The target is a WXG100 family type VII secretion target from Actinomycetes.

Target sequence: MADINVTYGEMRQAAGQLTNFENQAGDVLKQAQAMITNLVNGGFVTAQASKAFDESYGNFTKGATQMLSGMTGMCDYLKQAADQMEHMDTSLANAIKGK

Starting nanobody, numbered sequentially rather than by an antibody scheme: QVQLQESGGGLVQAGGSLRLSCAASRSIDSFIQTNWYRQPPGMQRELVATIVRSGFITYADSVKGRFTISRDRARNTVYLQMNSLKPEDTGVYYCNAKSWLLEIGGSEDYWGQGTQVTVSS

The predicted pose of the binder on its target:
Amino acid sequence: MADINVTYGEMRQAAGQLTNFENQAGDVLKQAQAMITNLVNGGFVTAQASKAFDESYGNFTKGATQMLSGMTGMCDYLKQAADQMEHMDTSLANAIKGK
Amino acid sequence: QVQLQESGGGLVQAGGSLRLSCAASRSIDSFIQTNWYRQPPGMQRELVATIVRSGFITYADSVKGRFTISRDRARNTVYLQMNSLKPEDTGVYYCNAKSWLLEIGGSEDYWGQGTQVTVSS
């Protein structure tokens, strides 16, 4: 069916778009991280405020890693699923030719 | 299968530096993330540093400012530069990579065999 060819082509296109979004998100998060580092190096915090700020920063970096890794996983799912569907479609086409 | 091979460990004086390498048998861009772990003597393995595919990097608090993770895509290698080493940094350092696999519907972890780092006082 034509839907199988359109389906895996669309999955590859979506994987490409997610890769672009992942890179853009990564750039924004790196910029935020750099800004926070400059703030800390400027002597911003008291001892008490420093502890609370460090916890929030830890949560930020952990969350950023988890978000970006999740986006990568979705990209890889789409690419691998598209490849699997293409192999199935090719096998069917080859079987029809042998008739 | 993915194979990871660590190298660059050894004996070093406190305050010294070492650079660890993790050579992968396939493109490091095929991984969700690459990690360095370490296992101190008699303790559990602990995460040291992470680099995700987009290049965002995180470190354990105990190594921030002293260790730097980096990668060379052309050599399929991830590095850990370790400066200002302390005796508490002693342990076996492991390279870890996560890859998403359709056949299991999730991610799979790959581990190297480890490289010993010993920091003497």

All structures and effects on binding described here are computed, not measured, and may be mistaken.

What does F56P do in the binder's CDR2, where Phe56 rests against the target's Leu29, Lys30, Gln33, Thr61, Ala64 and Leu68?

The mutant is predicted to bind far more weakly, so the starting design remains the current lead. No reliable placement on the target emerges. Proline probably cannot fill the space the phenyl ring occupies between the target's helices, and it may also distort the loop.

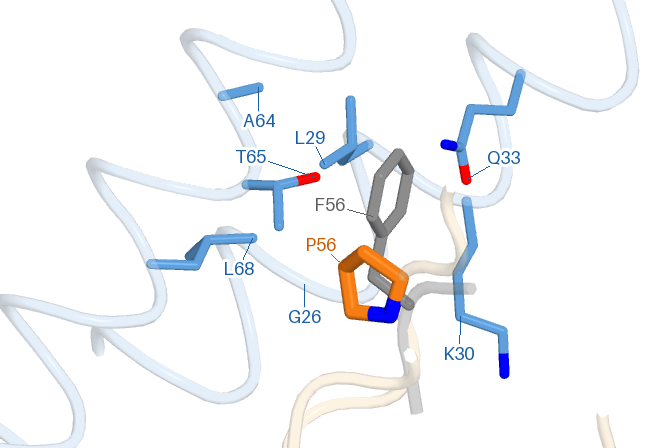
F56P, with the old side chain in gray, the new one in orange and target residues, including Leu29, Lys30, Gln33, Ala64 and Leu68, in blue. In every panel, a dashed line is a polar contact in that particular model; only those that persist from model to model count as bonds in the text.

How does W100Y fare in CDR3, where Trp100 lies against the target's Gly73, Asp76, Tyr77 and Gln80 and makes a backbone hydrogen bond to Gln80?

This mutation is computed to be favorable and joins the current lead. Tyr100 gives up the Gly73 contact but keeps the others, including the hydrogen bond. A smaller aromatic ring may sit more comfortably on this helix, though the contacts alone do not explain the gain.

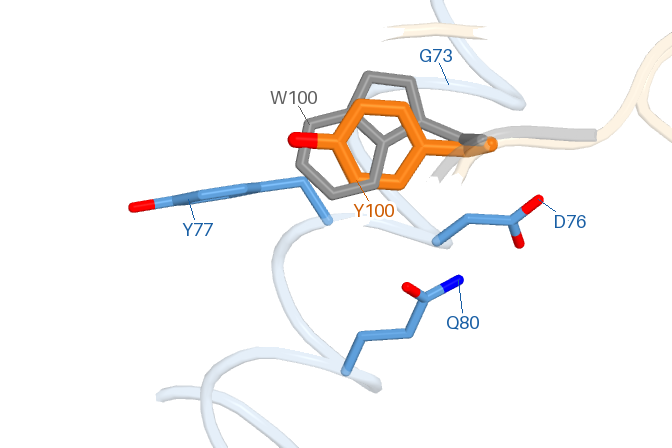
W100Y beside the target's Gly73, Asp76, Tyr77 and Gln80.

What about Y100L, which replaces that tyrosine, in contact with the target's Asp76, Tyr77 and Gln80, with a branched aliphatic residue?

The design is predicted to bind much worse than the current lead, and Tyr100 stays. Leucine retains Asp76, Tyr77 and the backbone hydrogen bond but no longer packs against Gln80, while the binder's Val52 picks up the target's Thr65. The likely lesson is that this surface suits a flat ring, and hydrophobicity alone is not enough.

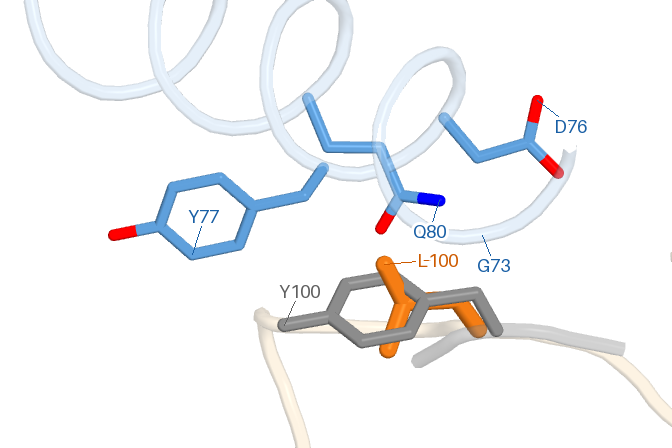
Y100L with the target's Gly73, Asp76, Tyr77 and Gln80.

What follows from S54A in CDR2, where Ser54 touches the target's Glu22 and forms a backbone hydrogen bond with its Lys30?

The variant is predicted to bind more tightly, so the current lead now carries S54A alongside W100Y. Ala54 keeps those interactions and also reaches the target's Leu68. Nearby, the binder's Arg53 gains a salt bridge to Glu22, and its Phe56 meets the target's Phe60. Losing the hydroxyl plausibly suits the nonpolar Leu68 and lets the whole loop settle closer.

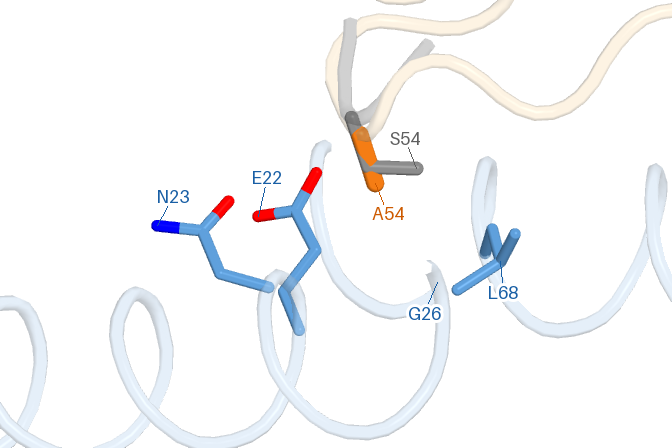
S54A among the target's Glu22, Asn23, Gly26 and Leu68.

What is the effect of L101V, which shortens a CDR3 leucine that only grazes the target's Gln80?

Predicted binding is about the same, and the current lead keeps Leu101. Valine grazes Gln80 too, which suggests that the extra length of leucine contributes little.

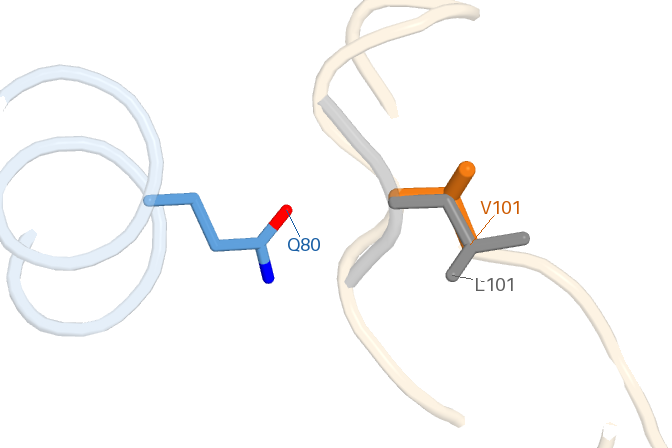
L101V near the target's Gln80.

How does the design respond to F31L in CDR1, where Phe31 has only faint contact with the target's Thr72?

The change is computed to be neutral and is not kept. Leu31 is just as marginal to Thr72, so this ring, unlike that of the binder's Phe56, seems to do little at the interface.

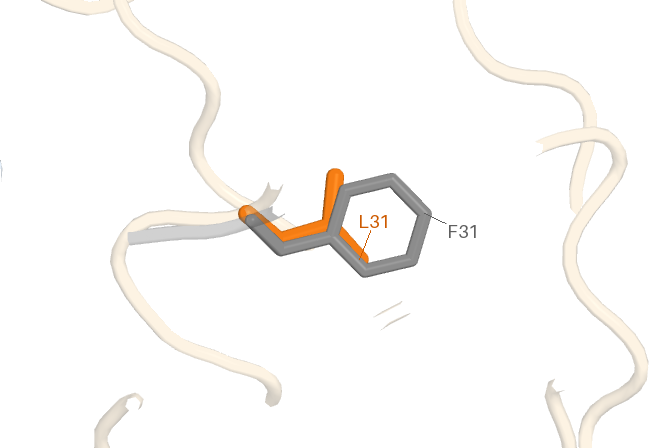
F31L, with no target residue close enough to be drawn.

What happens with I57T, at a CDR2 residue joined to the target's Gln33 by a backbone hydrogen bond?

It is predicted to bind about as well as the current lead, which retains Ile57. Threonine makes the same bond, as one might expect of an interaction that runs through the backbone.

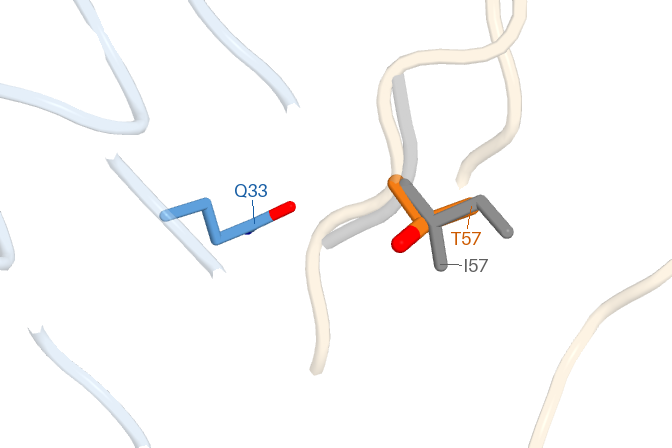
I57T next to the target's Gln33.

What does E103A do by removing a negative charge from CDR3, where Glu103 brushes the target's Gln80?

Computed binding hardly moves, and Glu103 stays. Alanine has no lasting contact with the target, so the glutamate's light touch appears dispensable.

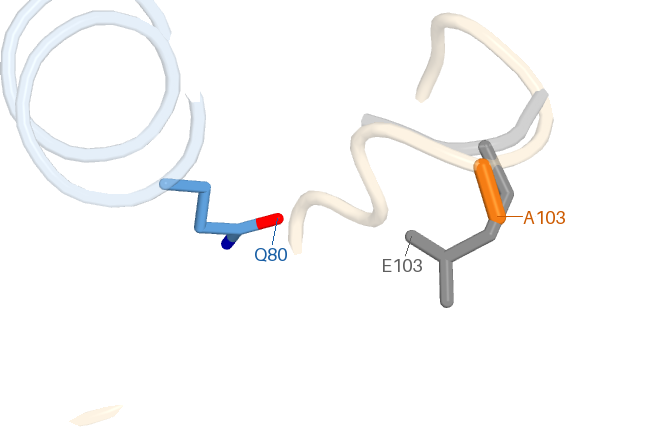
E103A and the target's Gln80.

How does T58D turn out, placing an acid in CDR2 where Thr58 leans on the target's Thr61?

The mutation is computed to be neither favorable nor unfavorable and is left out. Asp58 still touches Thr61 and adds a hydrogen bond to it. The cost of drawing a charged group away from water may cancel what that bond offers.

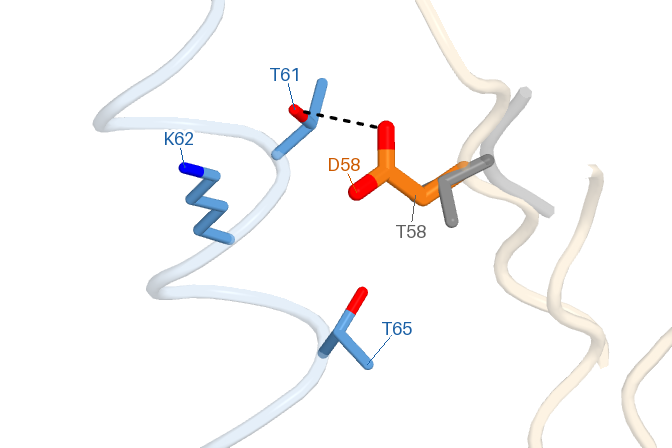
T58D with the target's Thr61, Lys62 and Thr65.

What about F31Q, a polar replacement for the binder's Phe31, which skims the target's Thr72?

No real difference in binding is predicted, and the current lead is unchanged. Glutamine skims Thr72 as well. With aromatic, aliphatic and polar residues faring alike, this position probably lies outside the working interface.

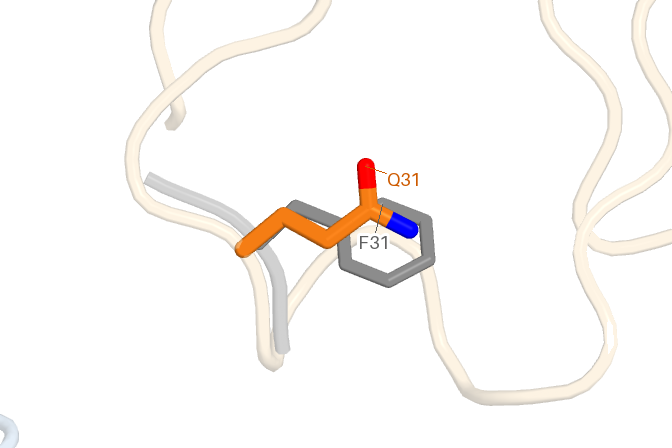
F31Q, with no target residue near enough to appear.

What comes of Y100F, which strips the hydroxyl from a tyrosine that, in the current lead, rests on the target's Asp76 and Tyr77 and keeps its backbone bond to Gln80?

The two versions are predicted to bind about equally, so Tyr100 remains. Phe100 preserves these interactions and also packs against Gln80. Set beside the leucine trial, this suggests that the ring matters and the hydroxyl does not. Packing against Gln80 cannot be the whole story, since the current lead manages without it.

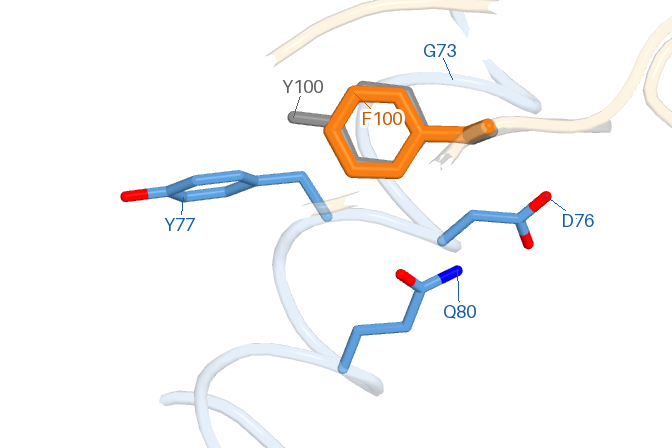
Y100F against the target's Gly73, Asp76, Tyr77 and Gln80.

How does L101I fare, shifting the branch point of the binder's Leu101 at the fringe of the target's Gln80?

This trial leaves predicted binding essentially level, and the mutation is dropped. Isoleucine makes the same slight contact as leucine and valine, so the target seems indifferent among these shapes.

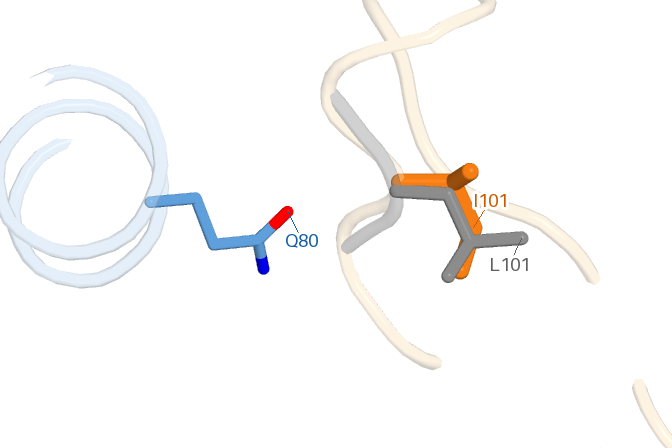
L101I beside the target's Gln80.

What results from Q33S in CDR1, where the binder's own Gln33 forms a hydrogen bond with the target's Ser69?

The mutant is predicted to bind much as before, and the current lead keeps its glutamine. The shorter serine loses the bond and finds no stable partner on the target. That bond may be worth little because water can satisfy the same groups.

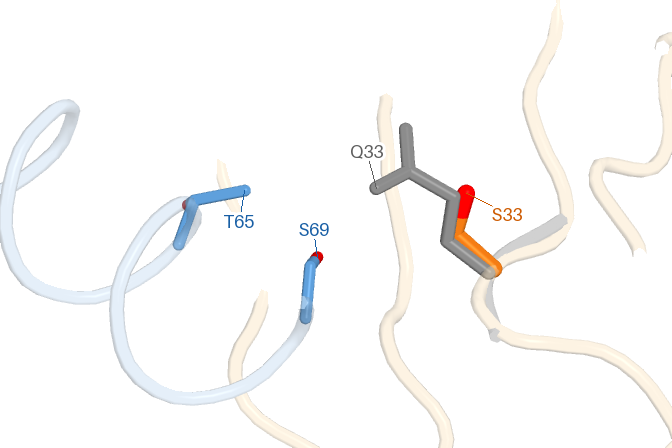
Q33S facing the target's Thr65 and Ser69.

What does S30K do by adding a positive charge to CDR1, where Ser30 only just reaches the target's Asp76?

Its computed effect is negligible, so Ser30 is retained. The lysine also touches Asp76 only lightly and forms no salt bridge, perhaps because its flexible side chain stays mostly in solvent.

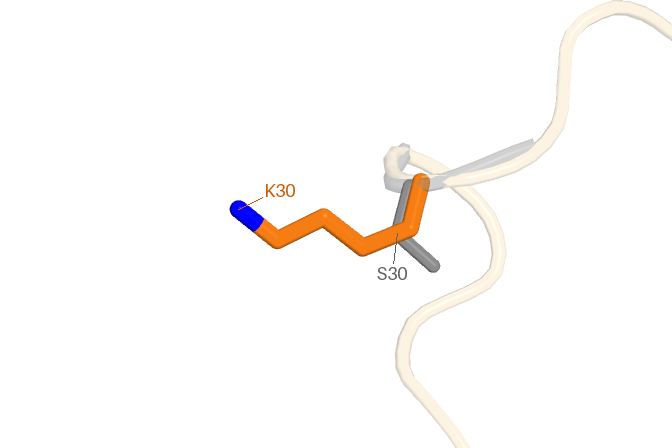
S30K, with no target residue close enough to show.

What happens with T50Q, which lengthens a CDR2 threonine that has glancing contact with the target's Thr65?

The design is predicted to bind neither better nor worse, and Thr50 stays. Gln50 has the same glancing contact, so its longer reach apparently finds nothing useful.

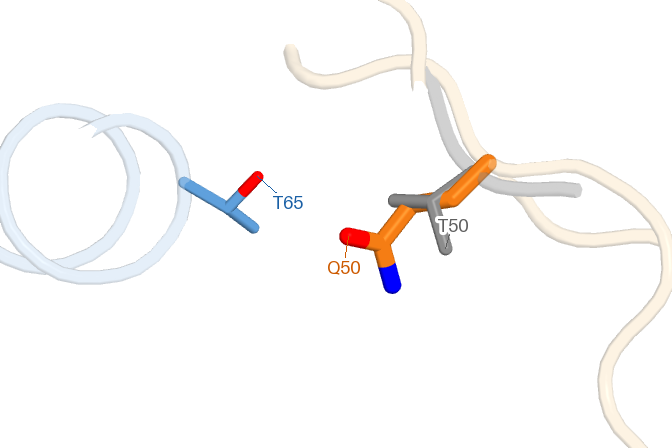
T50Q near the target's Thr65.

How does T58S play out, removing a methyl group from the binder's Thr58 where it meets the target's Thr61?

The substitution is computed to be roughly neutral and is not carried forward. Ser58 merely brushes the target's Thr61 and Thr65. Together with T58D, this implies that the exact fit here matters little.

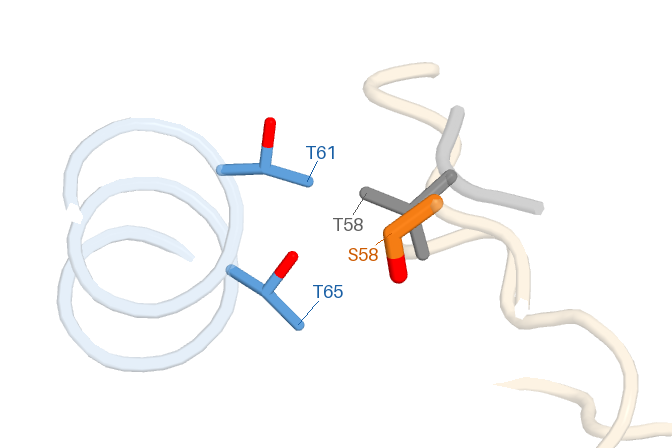
T58S with the target's Thr61 and Thr65.

Which design comes out best overall?

It is the one carrying W100Y and S54A. It is predicted to bind far more tightly than the starting nanobody, with moderate confidence in the modelled interface.

Final sequence: QVQLQESGGGLVQAGGSLRLSCAASRSIDSFIQTNWYRQPPGMQRELVATIVRAGFITYADSVKGRFTISRDRARNTVYLQMNSLKPEDTGVYYCNAKSYLLEIGGSEDYWGQGTQVTVSS

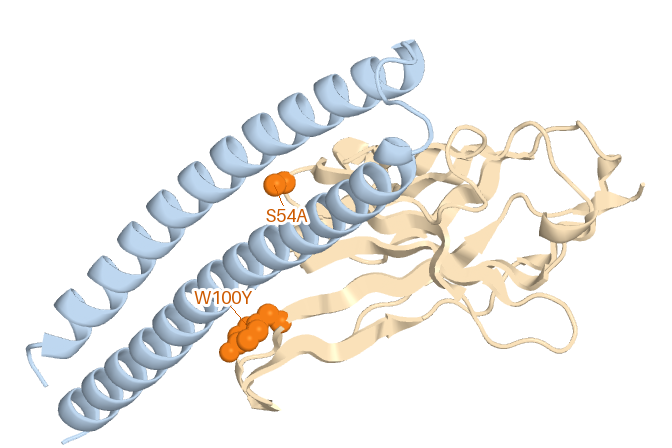
The whole final complex, with the target in pale blue, the binder in pale orange and the side chains changed by S54A and W100Y as orange spheres.

What does this target want from a binder?

The predictions favor a grip on its helices from CDR2 and CDR3. In CDR2, Phe56 spreads over a broad patch that includes the target's Leu29, Phe60, Ala64 and Leu68. Alanine is preferred to serine at binder position 54, where it joins Val52 against that same Leu68. The binder's Arg53 forms salt bridges with the target's Glu22 and Asp76, although it also lies near the like-charged Lys79.

In CDR3, the predictions favor a single aromatic ring, tyrosine or phenylalanine, at position 100, over the target's Asp76 and Tyr77. The binder's Leu102 covers the target's Tyr77, Gln80, Ala81 and Gln84, and both CDR3 positions make backbone hydrogen bonds to Gln80. From CDR1, Ile32 adds contact with the target's Ser69 and Thr72. The binder's Ile32, Val52, Arg53 and Leu102 are never mutated, so their roles rest on modelled contacts alone.

The predictions argue strongly against proline at binder position 56 and leucine at 100, and less strongly against tryptophan at 100. They are indifferent to the mutations tried at binder positions 30, 31, 33, 50, 57, 58, 101 and 103, even where a charge or hydrogen bond comes or goes. What they favor is a well-fitted side chain where the binder already sits close to the target.